Interviewer: The target is a DNA/RNA non-specific endonuclease from Mucilaginibacter.

Target sequence: MKNGSTTLISAHFNDTLKRLYTIFFDCTQDYSDDIYGRAARVAFVFGKSTSSTSLRNQGRMRQFLGAFKDQPEYVGYDKGHFIAHSIDGQIDQNLYPQLKELNRGLSPQGKLFRSMERYLLKNEGLFYFVRPVYNDLTWIPDQIDFGIFTKQRGLILNRFNNRP

Starting minibinder: MKELYDKLKQLYEIAEDLMEAADKKIKKKLKKIKKELKKMMKKVKKAAEDDKEMIKKAKSFIPQVQIAIAKILLEMIRLKKEENQ

Designer: All structures and binding effects here are predicted, not measured.

Interviewer: What do the binder mutations Gln10His and Ile67Phe do?

Designer: Gln10 touches the target's Leu20 and hydrogen-bonds to its backbone, while Ile67 grazes target Ala11 and Phe24. The modelled interaction is about the same, so the starting design remains the parent. His10 keeps the bond and adds target Lys48, Phe67 rests against Phe24, and binder Glu3 pairs with target Lys18, all without evident benefit.

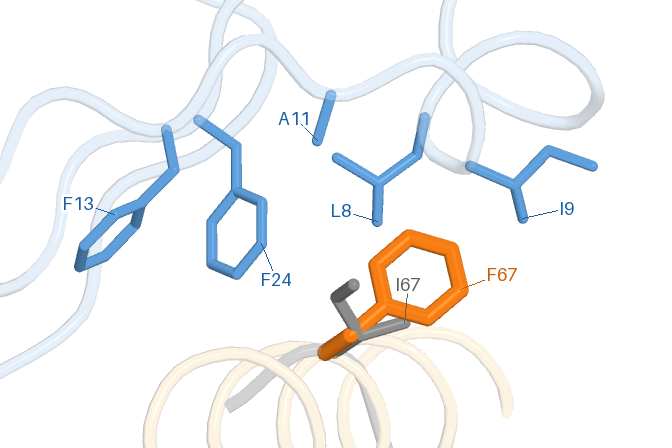
Ile67Phe, with the old side chain gray, the new one orange, and target residues including Ala11 and Phe24 blue. Only one of the repeated predictions is pictured each time, with dashes for its possible hydrogen bonds; the text goes by what most predictions agree on, which may be fewer bonds.

Interviewer: How about Leu73Tyr with Ile77Thr?

Designer: Both lie on the binder's third helix. Leu73 sits among target Phe44, Phe46, Phe127, Phe129 and Phe149, and Ile77 shares Phe44 and Phe129. The modelled interaction gets much weaker, and the binder cannot be placed reliably. Hydroxyl groups probably suit this oily patch poorly, though either mutation could be responsible.

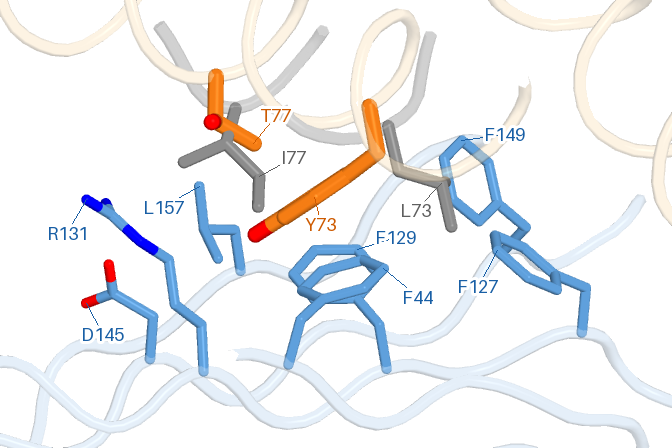
Leu73Tyr and Ile77Thr, with target Phe44, Phe127, Phe129 and Phe149.

Interviewer: And Pro63Leu with Gln66Met?

Designer: Pro63 touches target Phe13, while Gln66 hydrogen-bonds to target Thr22 and lies against Phe24 and Phe46. This variant leaves the modelled interaction essentially unchanged. Leu63 finds no lasting partner, but Met66 keeps glutamine's neighbours and picks up Phe13. Its flexible, nonpolar chain may make up for the lost hydrogen bond.

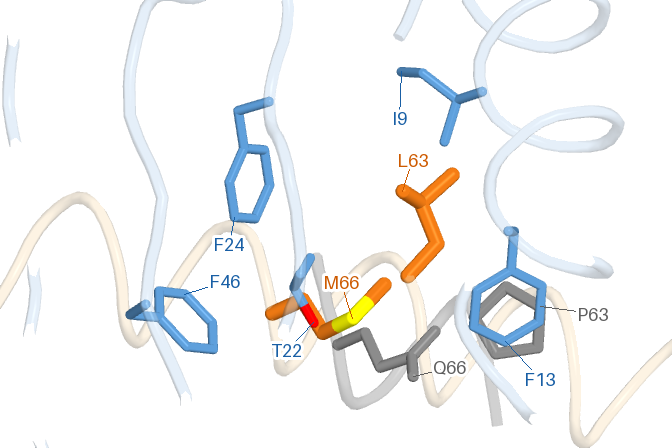
Gln66Met and Pro63Leu, with target Phe13, Thr22, Phe24 and Phe46.

Interviewer: What happens with Leu4Phe and Glu13His, on the binder's first helix?

Designer: Leu4 contacts target Leu17, and Glu13 only brushes target Lys48. The modelled interaction holds level. Both replacements make the same contacts as before, and binder Glu3 meets target Lys18. The larger ring at position 4 seems to offer nothing that leucine lacks.

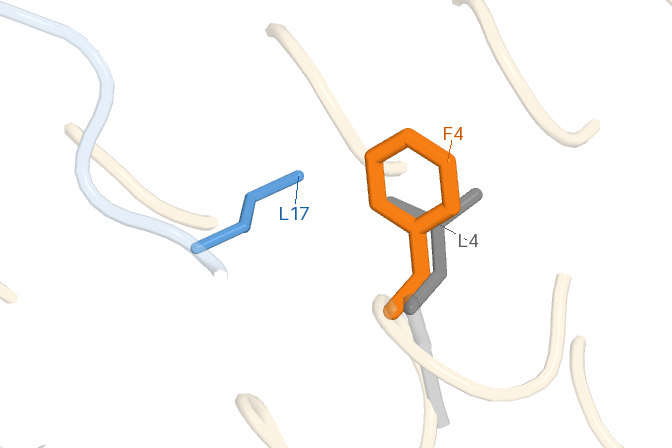
Leu4Phe beside target Leu17.

Interviewer: What about Leu18Phe with Gln66His?

Designer: Leu18 lies against target Phe127 and Phe149, and Gln66 bonds to target Thr22. Here the modelled interaction becomes far weaker. Phe18 trades Phe149 for target Phe46, and His66 touches only target Phe13 and Phe24. The binder shifts, pulling its Lys7 off target Leu17 and Arg19, and its Ile14 off target Lys48. One or both rings may fit poorly in the original arrangement.

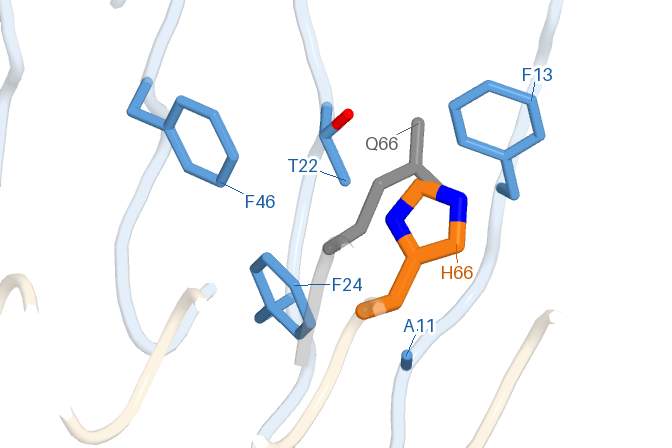
Gln66His, with target Phe13, Thr22, Phe24 and Phe46.

Interviewer: And Ile14Val alone?

Designer: Ile14 touches target Phe46, Lys48 and Phe127. There is no real change in the modelled interaction. The shorter valine loses Phe46, while binder Glu3 gains a salt bridge to target Lys18. Either the lost contact is dispensable or the two effects may cancel.

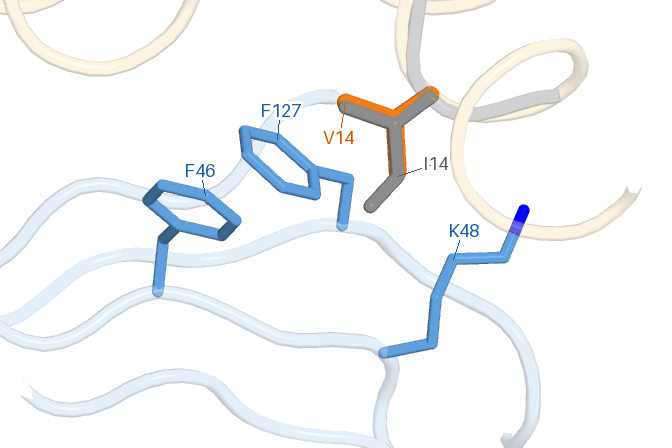
Ile14Val, with target Phe46, Lys48 and Phe127.

Interviewer: How does Gln66Phe with Ile69Leu fare?

Designer: Gln66 bonds to target Thr22, and both it and Ile69 touch target Phe46. The modelled interaction weakens sharply. Phe66 keeps the same neighbours without the hydrogen bond, and Leu69 loses regular contact, although binder Lys81 gains target Leu157. Since the methionine variant manages without that bond, ring bulk or the loss at position 69 is the likelier cause.

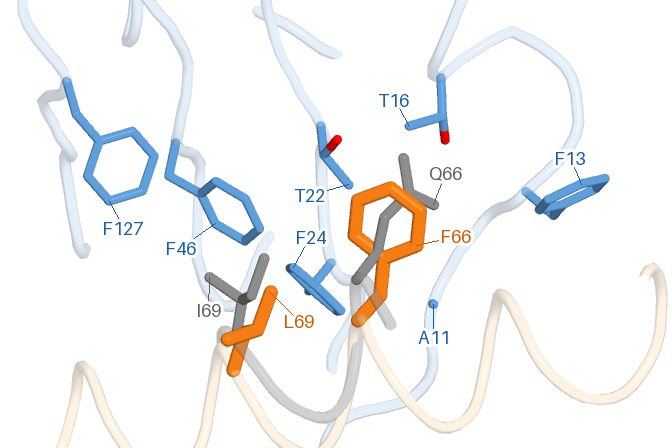
Gln66Phe and Ile69Leu, with target Thr22, Phe24 and Phe46.

Interviewer: What does Leu74Val do?

Designer: Leu74 rests on target Phe44 and Arg131. The modelled interaction stays about as strong. Valine keeps Phe44 and exchanges Arg131 for target Leu8, suggesting that a smaller hydrophobic side chain is enough here.

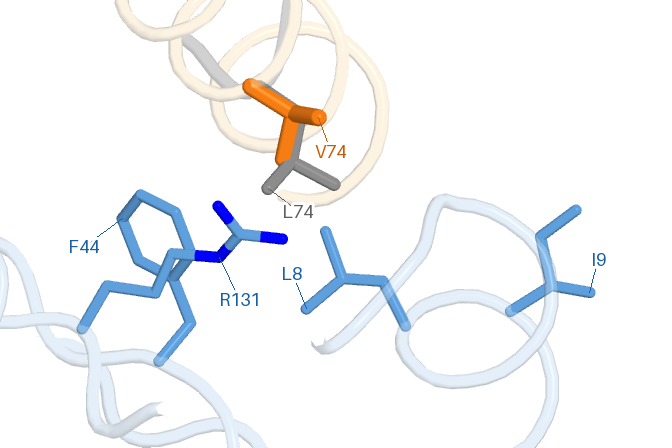
Leu74Val, with target Leu8, Phe44 and Arg131.

Interviewer: And Ile77Glu with Glu83Arg?

Designer: Ile77 contacts target Phe44 and Phe129, whereas Glu83 has no consistent partner. The result is a much weaker modelled interaction, with no dependable placement from which to read contacts. Putting a charge against the phenylalanines is the likely problem, since glutamate gives up water reluctantly, but this pair doesn't isolate it.

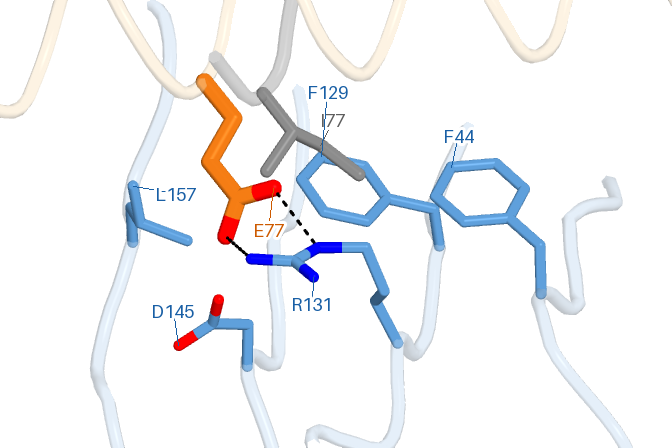
Ile77Glu, with target Phe44, Phe129, Arg131 and Asp145.

Interviewer: What about Ile67Trp with Ile77Val?

Designer: Ile67 skims target Ala11 and Phe24, and Ile77 spans target Phe44 and Phe129. The modelled interaction gets weaker. Trp67 settles against target Leu8, Ala11 and Phe24, and binder Lys81 touches target Arg159, but Val77 no longer reaches Phe44. That loss may outweigh the added contacts, though the tryptophan could carry its own cost.

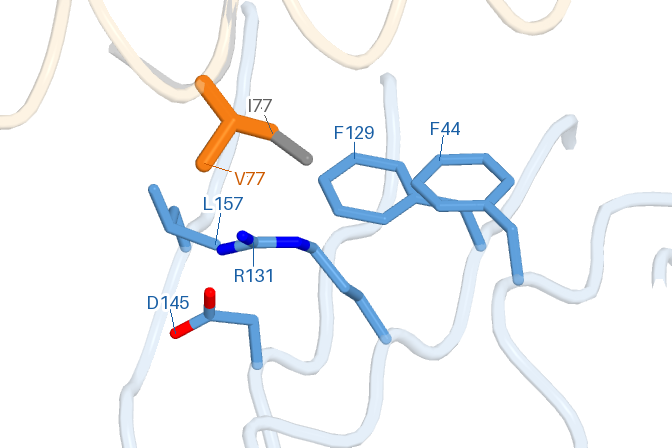
Ile77Val, with target Phe44, Phe129 and Leu157.

Interviewer: How about Leu74Asp with Lys80Trp?

Designer: Leu74 touches target Phe44 and Arg131, while Lys80 lies along target Leu155 and Leu157. The modelled interaction is far weaker. Asp74 forms a salt bridge with Arg131 but leaves Phe44, and Trp80 adds a hydrogen bond to the Leu155 backbone. The binder moves, with its Lys7 losing target Leu17 and Arg19, and its Ile14 losing target Lys48. The new polar links apparently cannot repay the disturbed packing.

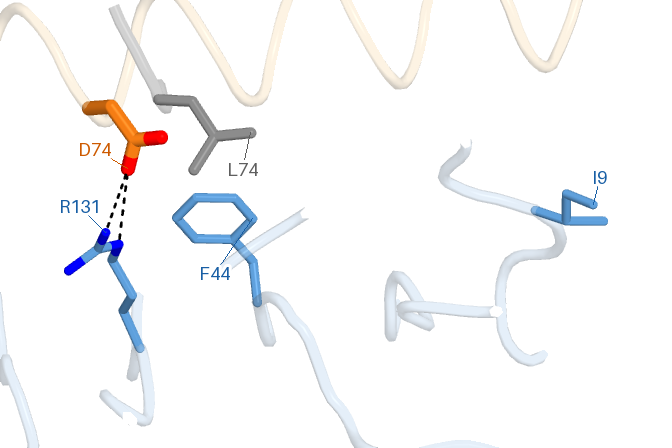
Leu74Asp, with target Ile9, Phe44 and Arg131.

Interviewer: And Lys7Trp with Ala70Leu?

Designer: Lys7 touches target Leu17 and bonds to the backbone of target Arg19, while Ala70 meets target Phe24. The modelled interaction gets stronger, and this variant becomes the parent. Trp7 lies against target Phe13 and Leu20, and Leu70 spans target Phe24 and Phe44. Binder Glu13 gains a salt bridge to target Lys48 and binder Ile77 reaches target Leu157, while binder Leu74 leaves target Arg131. Covering more hydrophobic surface probably helps, though neither mutation can be credited alone.

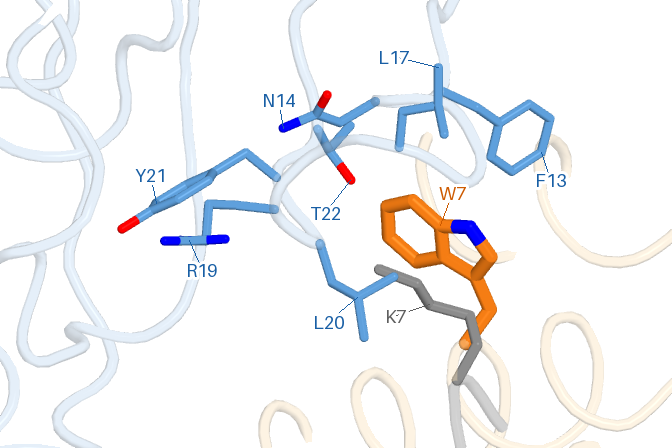
Lys7Trp, with target Phe13, Leu17, Arg19 and Leu20.

Interviewer: What does Leu18Ile do to that parent?

Designer: Leu18 sits against target Phe127 and Phe149. The modelled interaction strengthens, so Ile18 joins Trp7 and Leu70 in the parent. Isoleucine keeps the same partners, while binder Met76 gains target Leu155 and binder Ile77 gains target Asp145. Branching nearer the backbone may let the helices seat more snugly.

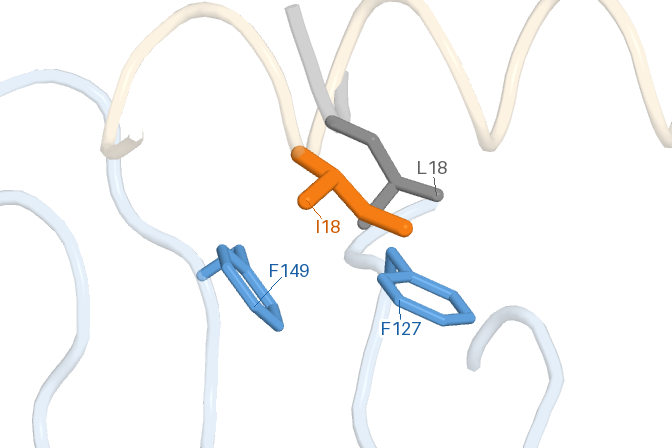
Leu18Ile, with target Phe127 and Phe149.

Interviewer: What about Glu36Lys with Lys81Arg?

Designer: Glu36, on the binder's second helix, makes no regular contact, and Lys81 touches the similarly charged target Arg159. The modelled interaction is much the same, and the parent stays. Lys36 also lacks a partner, and Arg81 still puts a positive charge beside Arg159, so any repulsion presumably persists.

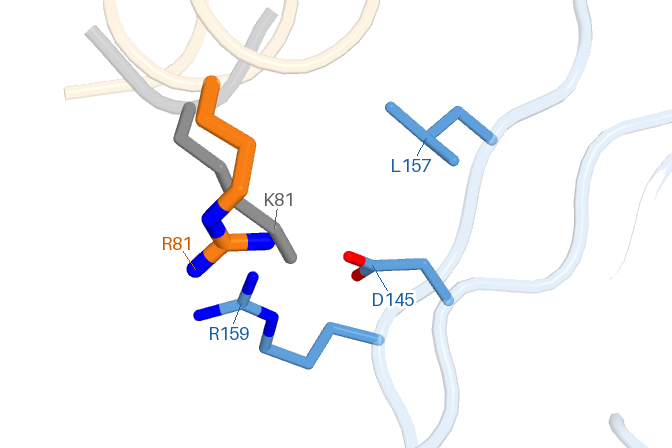
Lys81Arg, with target Asp145, Leu157 and Arg159.

Interviewer: How does Gln10Tyr with Ile18Phe fare?

Designer: Gln10 touches target Leu20, and Ile18 contacts target Phe127 and Phe149. The modelled interaction weakens greatly. Tyr10 adds target Lys48 and a bond to the Leu20 backbone, and Phe18 keeps isoleucine's partners. Binder Lys80 and Lys81 gain contacts, but binder Ala21, Met76 and Ile77 lose target Gly154, Leu155 and Asp145, respectively. Phe18 appears in both this and an earlier much weaker prediction, so its bulk is suspect, though it is never changed alone.

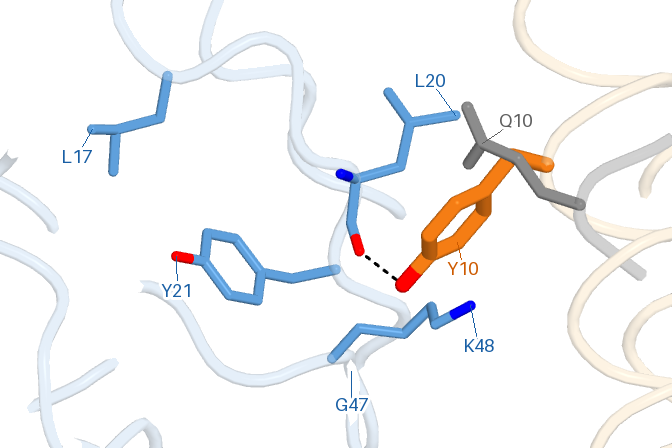
Gln10Tyr, with target Leu17, Leu20 and Lys48.

Interviewer: And Asp17Asn?

Designer: Asp17 forms a salt bridge with target Lys48 and touches target Phe127. The modelled interaction gets much weaker. Asn17 keeps Phe127 but loses the bridge. Binder Ile18 also leaves Phe127 and binder Gln66 leaves target Thr22, although binder Lys80 bonds to the backbone of target Leu155. Asparagine is nearly the same size as aspartate, so the negative charge probably helps hold the binder in position.

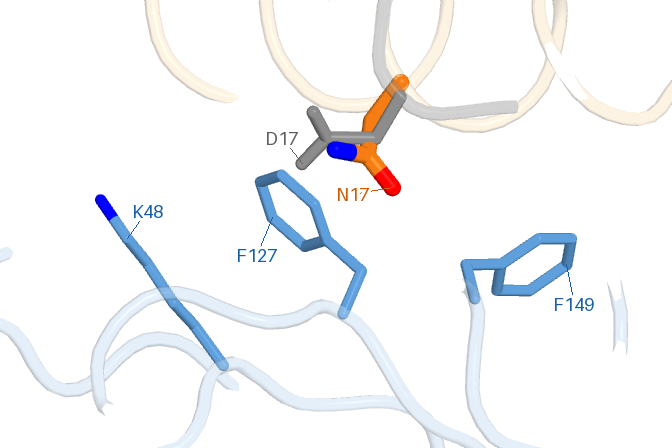
Asp17Asn, with target Lys48, Phe127 and Phe149.

Interviewer: Which design is best overall?

Designer: The one carrying Lys7Trp, Leu18Ile and Ala70Leu. Its modelled interaction is much stronger than the starting design's, and its interface is predicted with confidence.

Final sequence: MKELYDWLKQLYEIAEDIMEAADKKIKKKLKKIKKELKKMMKKVKKAAEDDKEMIKKAKSFIPQVQIAILKILLEMIRLKKEENQ

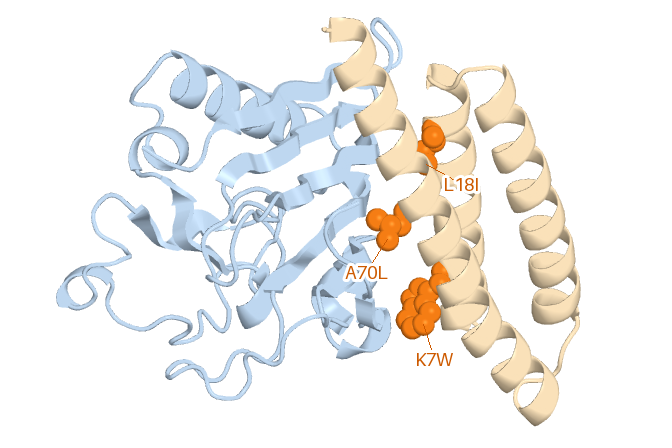
The whole final complex, with the target pale blue, the binder pale orange, and side chains that differ from the start as orange spheres.

Interviewer: What does this target want from a binder?

Designer: The predictions favor aliphatic side chains from the first and third helices covering the target's phenylalanine-rich strands. Binder Leu73 is central, supported by Ile14, Ile18, Ile69, Leu70, Leu74 and Ile77. Isoleucine is preferred to leucine at 18, and valine is tolerated at 14 and 74. Leu70 is favored together with Trp7, whose hydrophobic partners vary between models: in the final one it rests on target Leu17.

They also favor a negative charge at binder position 17, facing target Lys48, which binder Glu13 engages too. Position 66 suits glutamine, bonded to target Thr22, and appears to accept methionine.

The clearest thing to avoid is neutralizing Asp17. Paired mutations also argue, less certainly, against rings at binder positions 18 and 66, tyrosine at 73, aspartate at 74, and smaller or polar residues at 77. Extra contacts alone do not ensure stronger predicted binding, and they seem to help most when the existing hydrophobic packing and the Asp17 salt bridge survive.